Client: How does a binder grip a helical surface where exposed hydrophobic side chains sit among acidic ones? That is the problem at this site on bacterial DNA polymerase subunit beta, and my binder is a nanobody.

The target sequence is: MNRHAIEKLLAAHRAELGALGVRALSVFGSVARNEAGPQSDVDLLVEFEGTADFDRYMDLKFYLEDLLGRRVDLVTRGALRPRLQQIVEREAVRVA

The starting nanobody is: EVQLVESGGGLVQAGGSLGLSCSASGLSPGYNLRGWYRQAPGKQREFVARINRVGTTDYADTVKGRFTISRDNAKNTVYLQMNSLKPEDTAVYYCSSPRFGRPEYWGQGTLVTVSS

Computed backbone of the complex, before any changes:
């Protein structure tokens, strides 16, 4: 699934993402570089409205995996390790 | 018409095992997330386990290590294997097909009674 397809699908479900507490959602990694294979995991960076907790994170992960039909590596901005921070700064693209 | 049908409930002694199944019909292709909830007499319905389209699972703390959720996509069926059952597991067990992490469709429920 390419970046444009993900953006279109997420735009169609913006109200649901809002109900799950999403302020912003960005793709990075192979999908952002248009290098993803058909079975690639999708790397997503999320910013939540208000506090983020494990239940909220898991609800969103379950929803996104159902929606996209792919495993999702979901990362919050506060959990970015230095290597991921460099990747995000270089290549992350806002998709919702 | 959407139908979720639970089966496999019954009476079992403490320490025993029981397998539940939930078959689904009439669901749109995008409704693959399935969950199990349970309700004991006089209590609110509580989450037990869930599994999504890609096989990711989640369990309530009270059942972790004892219960296993799985699915068979070809049969559109979700299973709950319950081991090391305790009297406090006694409840009506409901299958659900949730949206946004909230249940939307519900089955009729199947009673599990665990005797000491």
């Amino acid at each position: 699934m390419n970046r444009h397809a993900i953006e279109k699908l997420l735009a169609a479900h913006r109200a649901e993402l809002g109900a799950l507490g999403v302020r912003a959602l960005s793709v990075f990694g192979s999908v952002a570089r248009n290098e993803a294979g058909p079975q690639s995991d999708v790397d997503l960076l999320v910013e939540f409205e208000g506090t983020a907790d494990f239940d909220r994170y898991m609800d969103l992960k379950f929803y996104l995996e159902d929606l996209l039909g792919r495993r999702v590596d979901l990362v919050t901005r506060g959990a970015l390790r230095p290597r991921l921070q460099q990747i995000v700064e270089r290549e992350a693209v806002r998709v919702a | 018409e959407v139908q979720l049908v639970e089966s496999g409930g019954g009476l079992v002694q403490a320490g025993g095992s029981l397998g539940l199944s939930c078959s689904a019909s009439g669901l749109s292709p995008g409704y693959n997330l399935r969950g199990w909830y349970r309700q004991a007499p006089g209590k609110q319905r509580e989450f037990v386990a869930r599994i999504n389209r890609v096989g990711t699972t989640d369990y309530a703390d009270t059942v972790k290590g004892r219960f296993t959720i799985s699915r068979d996509n070809a049969k559109n069926t979700v299973y709950l294997q319950m081991n090391s059952l305790k009297p406090e597991d006694t409840a009506v067990y409901y299958c659900s097909s949730p949206r946004f992490g909230r249940p939307e469709y519900w089955g009729q429920g199947t009673l599990v009674t665990v005797s000491s």

Consultant: It has to cover the greasy groups while leaving the charges with water or a polar partner. All structures and binding effects here are computed from modelled interfaces, not measured. Numbering runs sequentially along each chain, with no antibody scheme.

At the start, binder Leu33 in CDR1 and Arg50, Asn52, Thr56 and Asp58 in CDR2 surround target Phe62. Binder Arg53 meets target Asp66, binder Val54 reaches the loop beyond the helix, and Phe100 in CDR3 rests against target Glu16 and Tyr63. This design is our first reference, and every substitution is in the binder.

Client: What does p.Asn52Ile do? The asparagine lies against target Phe62 and hydrogen-bonds to Glu65.

Consultant: It is expected to reduce affinity greatly. The variant has no reliable placement on the target, so its contacts are unknown. A bulky, branched side chain may not fit so close to the helix.

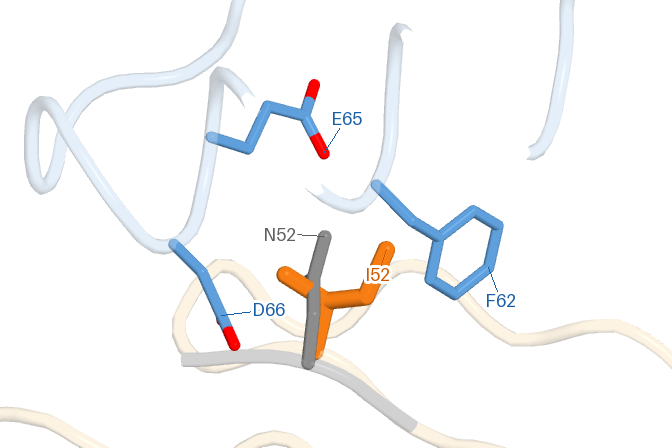
The p.Asn52Ile variant is overlaid on the reference pose, with the old side chain gray, the new one orange, and target Phe62, Glu65 and Asp66 blue. Each close-up shows one of several predicted models, with close polar atoms joined by dashes; some don't hold up in repeat predictions, and the text doesn't count them.

Client: And p.Thr57Arg, where the threonine only grazes target Phe62?

Consultant: Predicted affinity is essentially unchanged, so the reference stays. Arginine makes the same marginal contact, suggesting that this side chain contributes little.

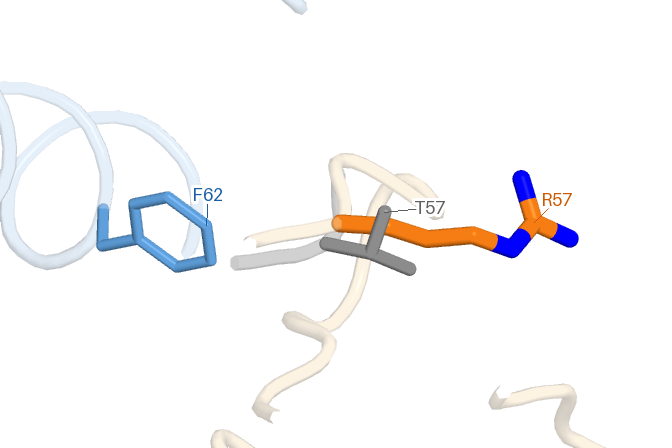
The p.Thr57Arg substitution is shown beside target Phe62.

Client: Thr56 touches target Phe62 and hydrogen-bonds to Glu65 and Arg71. What about p.Thr56Ser?

Consultant: Affinity is expected to stay about level, and threonine is retained. Serine keeps all those contacts, so the hydroxyl probably matters more than the methyl group.

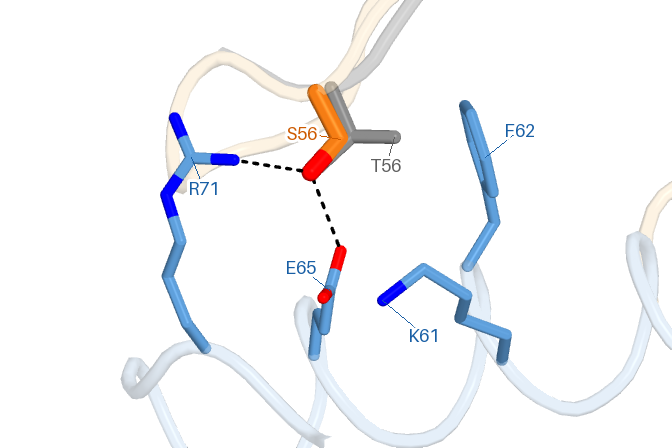
Target Lys61, Phe62, Glu65 and Arg71 surround p.Thr56Ser.

Client: Val54 rests on target Glu65, Gly69 and Arg70, and its backbone hydrogen-bonds to Arg71. How does p.Val54Glu fare?

Consultant: A large reduction in affinity is expected, and no dependable pose emerges. Despite the nearby arginines, the new carboxylate may be repelled by target Glu65, or be costly to strip of water.

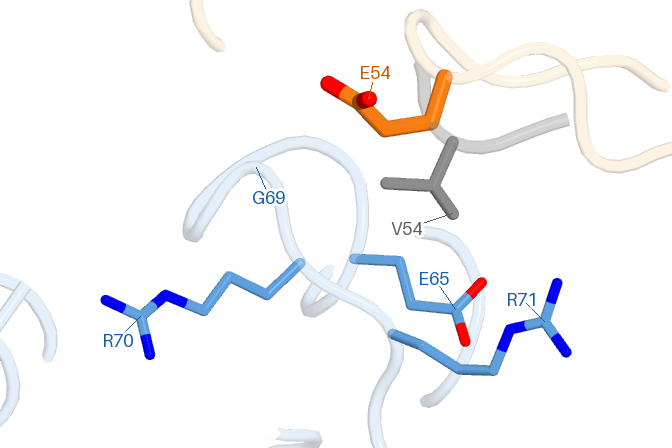
The p.Val54Glu substitution appears with target Glu65, Gly69, Arg70 and Arg71.

Client: Suppose p.Asn32Lys comes with p.Arg50Tyr. Asn32 brushes target Asp66, while Arg50 forms a salt bridge with target Asp59 and leans on Phe62.

Consultant: The pair is expected to reduce affinity sharply, leaving the binding geometry uncertain. Tyrosine cannot form that salt bridge, which is a plausible cause, but the lysine could also contribute.

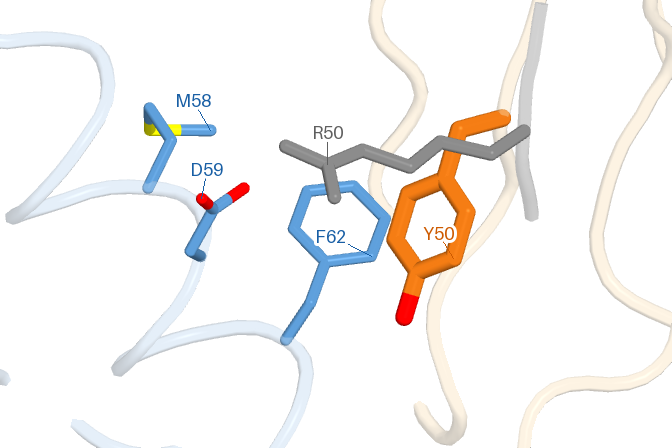
Laid onto the reference pose, p.Arg50Tyr is shown with target Met58, Asp59 and Phe62.

Client: What of p.Val54Thr with p.Asp58Glu? Val54 sits against the target's loop, and Asp58 against its Phe62.

Consultant: Although both look conservative, they are expected to reduce affinity greatly. The nanobody cannot be placed with confidence. A hydroxyl may be unwelcome where valine packs, or the longer acid may sit badly near the aromatic ring.

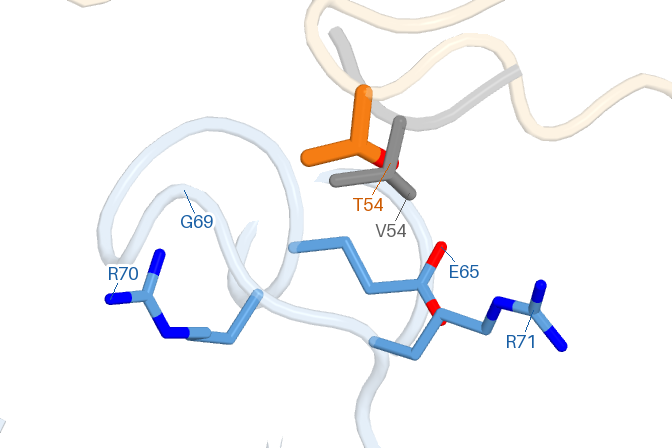
The p.Val54Thr substitution is drawn with target Glu65, Gly69, Arg70 and Arg71.

Client: How about p.Thr57Glu with p.Phe100Leu? Thr57 skims target Phe62, and Phe100 contacts target Glu16 and Tyr63.

Consultant: This variant is expected to enhance affinity and becomes the reference. Leu100 keeps both contacts and adds target Leu20, while binder Asp58 gains contact with target Met58. Glu57 remains peripheral. Leucine may fit this patch better than a flat ring, though neither substitution is tested alone.

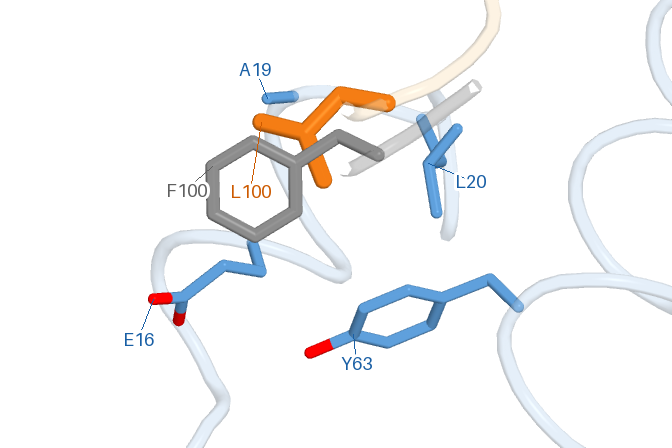
Target Glu16, Ala19, Leu20 and Tyr63 frame p.Phe100Leu.

Client: Arg50 still pairs with target Asp59, and Gly101 lightly touches target Leu20 and Asp59. What happens with p.Arg50Lys and p.Gly101Leu?

Consultant: They are expected to reduce affinity steeply, so neither is kept. Lys50 touches target Phe62 but lacks the salt bridge, Leu101 presses on target Asp59, and binder Asp58 loses target Met58. The leucine may crowd the target's acid and deprive it of a charged partner.

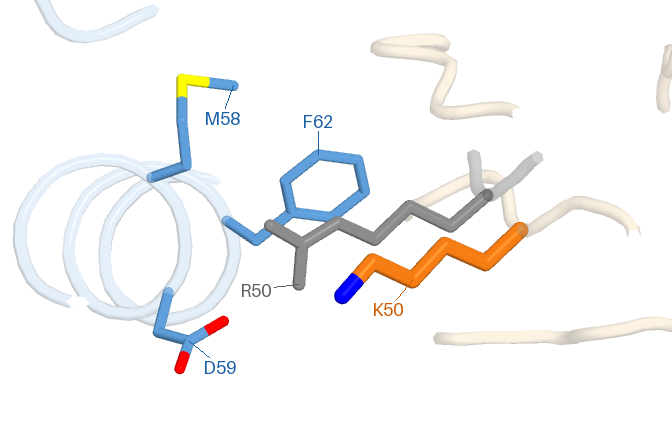
The p.Arg50Lys substitution is shown near target Met58, Asp59 and Phe62.

Client: And p.Thr56Lys, replacing the hydroxyl that bonds to target Glu65 and Arg71?

Consultant: Much lower affinity is expected, with no settled pose. Lysine could in principle pair with the glutamate, but it is probably too long here and would bring positive charge near the arginine.

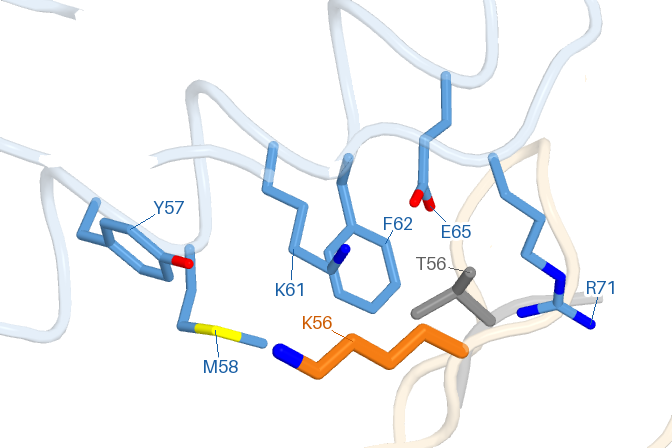
Overlaid on the reference pose, p.Thr56Lys appears with target residues including Lys61, Phe62, Glu65 and Arg71.

Client: In CDR1, Gly30 and Tyr31 both just reach target Asp66. What do p.Gly30Asn and p.Tyr31Val do together?

Consultant: They are expected to reduce affinity. Asn30 stays marginal, and Val31 has no persistent target contact. The contacts do little to explain this result; the loop's shape may be affected.

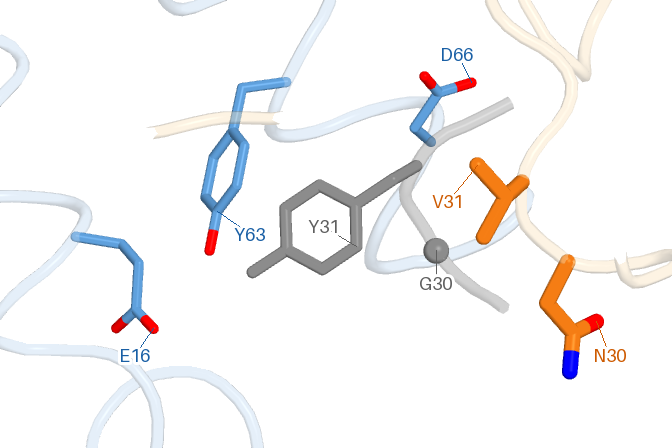
Both p.Tyr31Val and p.Gly30Asn are drawn with target Glu16, Tyr63 and Asp66.

Client: Consider p.Arg50Lys, p.Glu57Thr and p.Asp58Leu. Arg50 engages target Asp59 and Phe62, Glu57 grazes that ring, and Asp58 touches target Met58 and Phe62.

Consultant: Together they are expected to enhance affinity, and all three enter the reference. Leu58 covers target Phe54 as well as Met58 and Phe62. Lys50 makes the salt bridge this time, and another appears between binder Arg99 and target Glu16. Replacing an acid with leucine on a hydrophobic patch is the likeliest benefit, although it is not isolated. Lysine at position 50 is evidently acceptable in this setting.

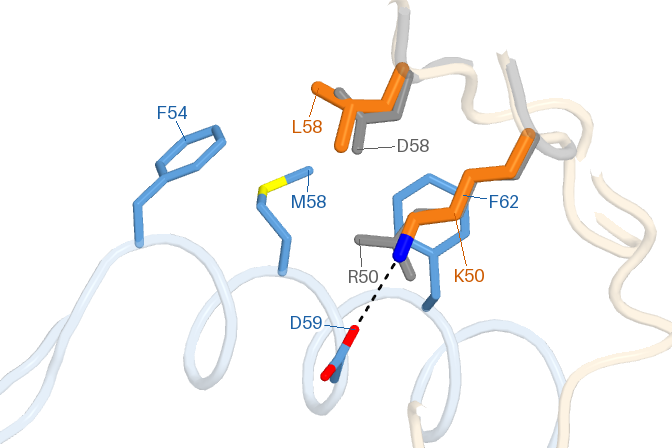
The p.Asp58Leu and p.Arg50Lys substitutions appear with target Phe54, Met58, Asp59 and Phe62.

Client: What about p.Asn52Gly? It removes the side chain that touches target Phe62 and bonds to Glu65.

Consultant: On its own, it is expected to enhance affinity, giving a new reference. Gly52 hardly reaches target Phe62. Binder Asn32 now rests against target Asp66 and hydrogen-bonds to it, while the backbone of binder Arg53 loses its bond to that residue. Extra room or backbone freedom may let the loops settle more favorably, which would also fit the isoleucine result.

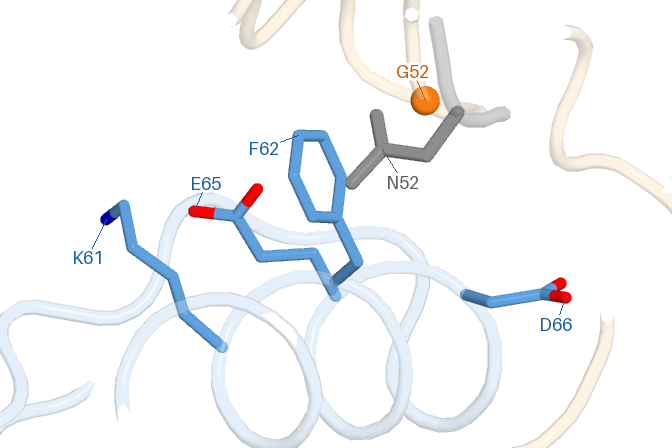
Target Lys61, Phe62, Glu65 and Asp66 are drawn around p.Asn52Gly.

Client: Gly52 now skims target Phe62, as Gly101 does target Leu20 and Asp59. How do p.Gly52Leu and p.Gly101Lys fare?

Consultant: The variant is expected to reduce affinity severely and has no trustworthy pose. Both positions may be short of space, as earlier variants suggest, but their effects cannot be separated.

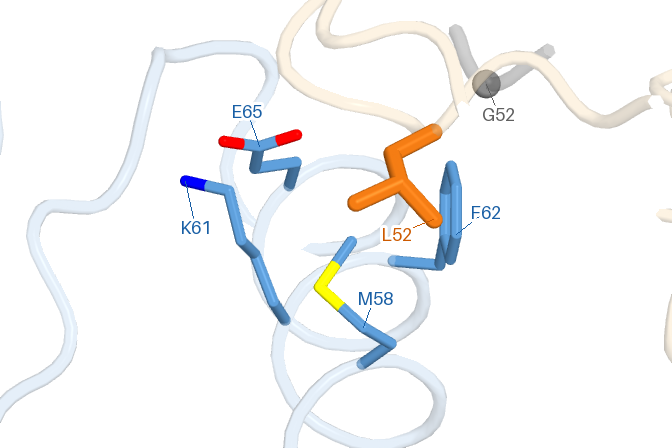
Placed on the reference pose, p.Gly52Leu is shown with target Met58, Lys61, Phe62 and Glu65.

Client: Take p.Ile51Tyr, p.Gly52Ser and p.Leu58Thr. Ile51 and Gly52 scarcely meet target Phe62, whereas Leu58 spans target Phe54, Met58 and Phe62.

Consultant: Greatly reduced affinity is expected, and the arrangement of the complex is unclear. Threonine would offer less hydrophobic surface, serine could restrict the loop, and tyrosine might disturb the nanobody's own packing. Any of these could be responsible.

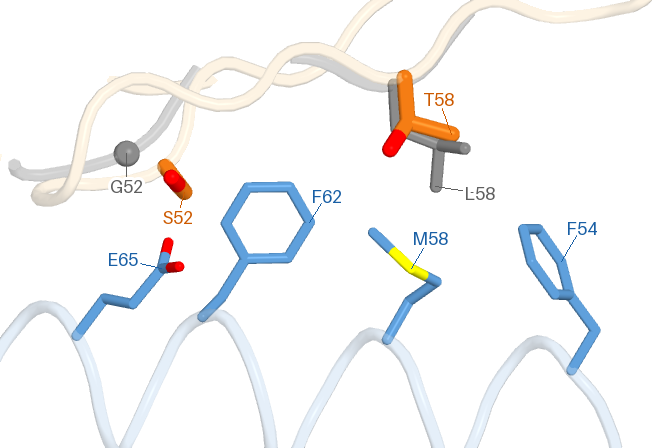
On the reference pose, p.Leu58Thr and p.Gly52Ser appear with target Phe54, Met58, Phe62 and Glu65.

Client: What about p.Gly30Asn, p.Thr56Asp and p.Leu100Tyr? Gly30 brushes target Asp66, Thr56 bonds to target Glu65 and Arg71, and Leu100 lies against target Glu16, Leu20 and Tyr63.

Consultant: That combination is expected to reduce affinity heavily, with no clear docking position. I would suspect repulsion between Asp56 and target Glu65, though the bulkier tyrosine or the loss of glycine may also matter.

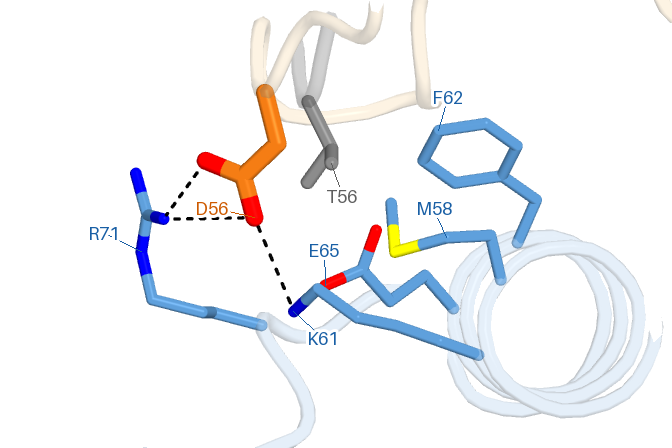
The p.Thr56Asp substitution is shown among target Met58, Lys61, Phe62, Glu65 and Arg71.

Client: And p.Pro29Tyr, p.Lys50Arg and p.Leu100Phe? Pro29 grazes target Asp66, Lys50 engages target Asp59 and Phe62, and Leu100 contacts target Glu16, Leu20 and Tyr63.

Consultant: These are expected to reduce affinity, so the reference stands. Tyr29 makes no lasting contact, Arg50 keeps the lysine's interactions, and Phe100 holds target Leu20 and Tyr63 but loses Glu16. This fits a preference for leucine at position 100, although losing proline could also loosen CDR1.

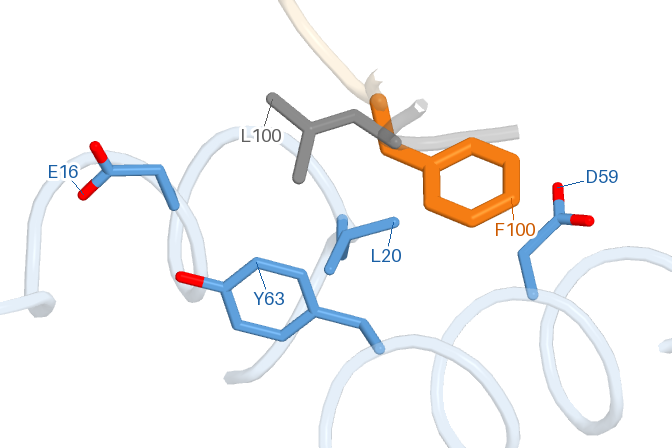
Target Glu16, Leu20, Asp59 and Tyr63 surround p.Leu100Phe.

Client: Which design comes out best overall?

Consultant: The one carrying p.Arg50Lys, p.Asn52Gly, p.Asp58Leu and p.Phe100Leu, with position 57 back at threonine. Together these are expected to enhance affinity greatly over the start, and the interface is predicted with confidence.

Its sequence is: EVQLVESGGGLVQAGGSLGLSCSASGLSPGYNLRGWYRQAPGKQREFVAKIGRVGTTLYADTVKGRFTISRDNAKNTVYLQMNSLKPEDTAVYYCSSPRLGRPEYWGQGTLVTVSS

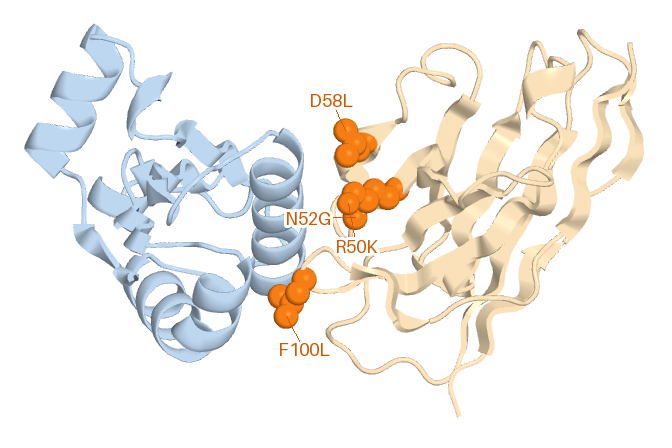
The whole complex shows the target in pale blue and the binder in pale orange, with side chains that differ from the start as orange spheres.

Client: So what does this target want from a binder?

Consultant: The predictions favor aliphatic side chains on its hydrophobic patches: binder Leu33 on target Phe62, Leu58 across target Phe54, Met58 and Phe62, and Leu100 by target Leu20 and Tyr63. Val54 suits the adjoining loop. Around these, they favor well-placed polar partners: a positive charge at binder position 50 for target Asp59, a small hydroxyl side chain at 56 for target Glu65 and Arg71, and Asn32 and Arg53 for target Asp66. At binder position 52, glycine is preferred even at the cost of a hydrogen bond.

They argue against bulk at binder position 52, an acid at 54 and a charge at 56. Less certainly, because the evidence comes from combined substitutions, they also disfavor enlarging Gly101, altering positions 29 to 31, or putting a polar side chain at 58.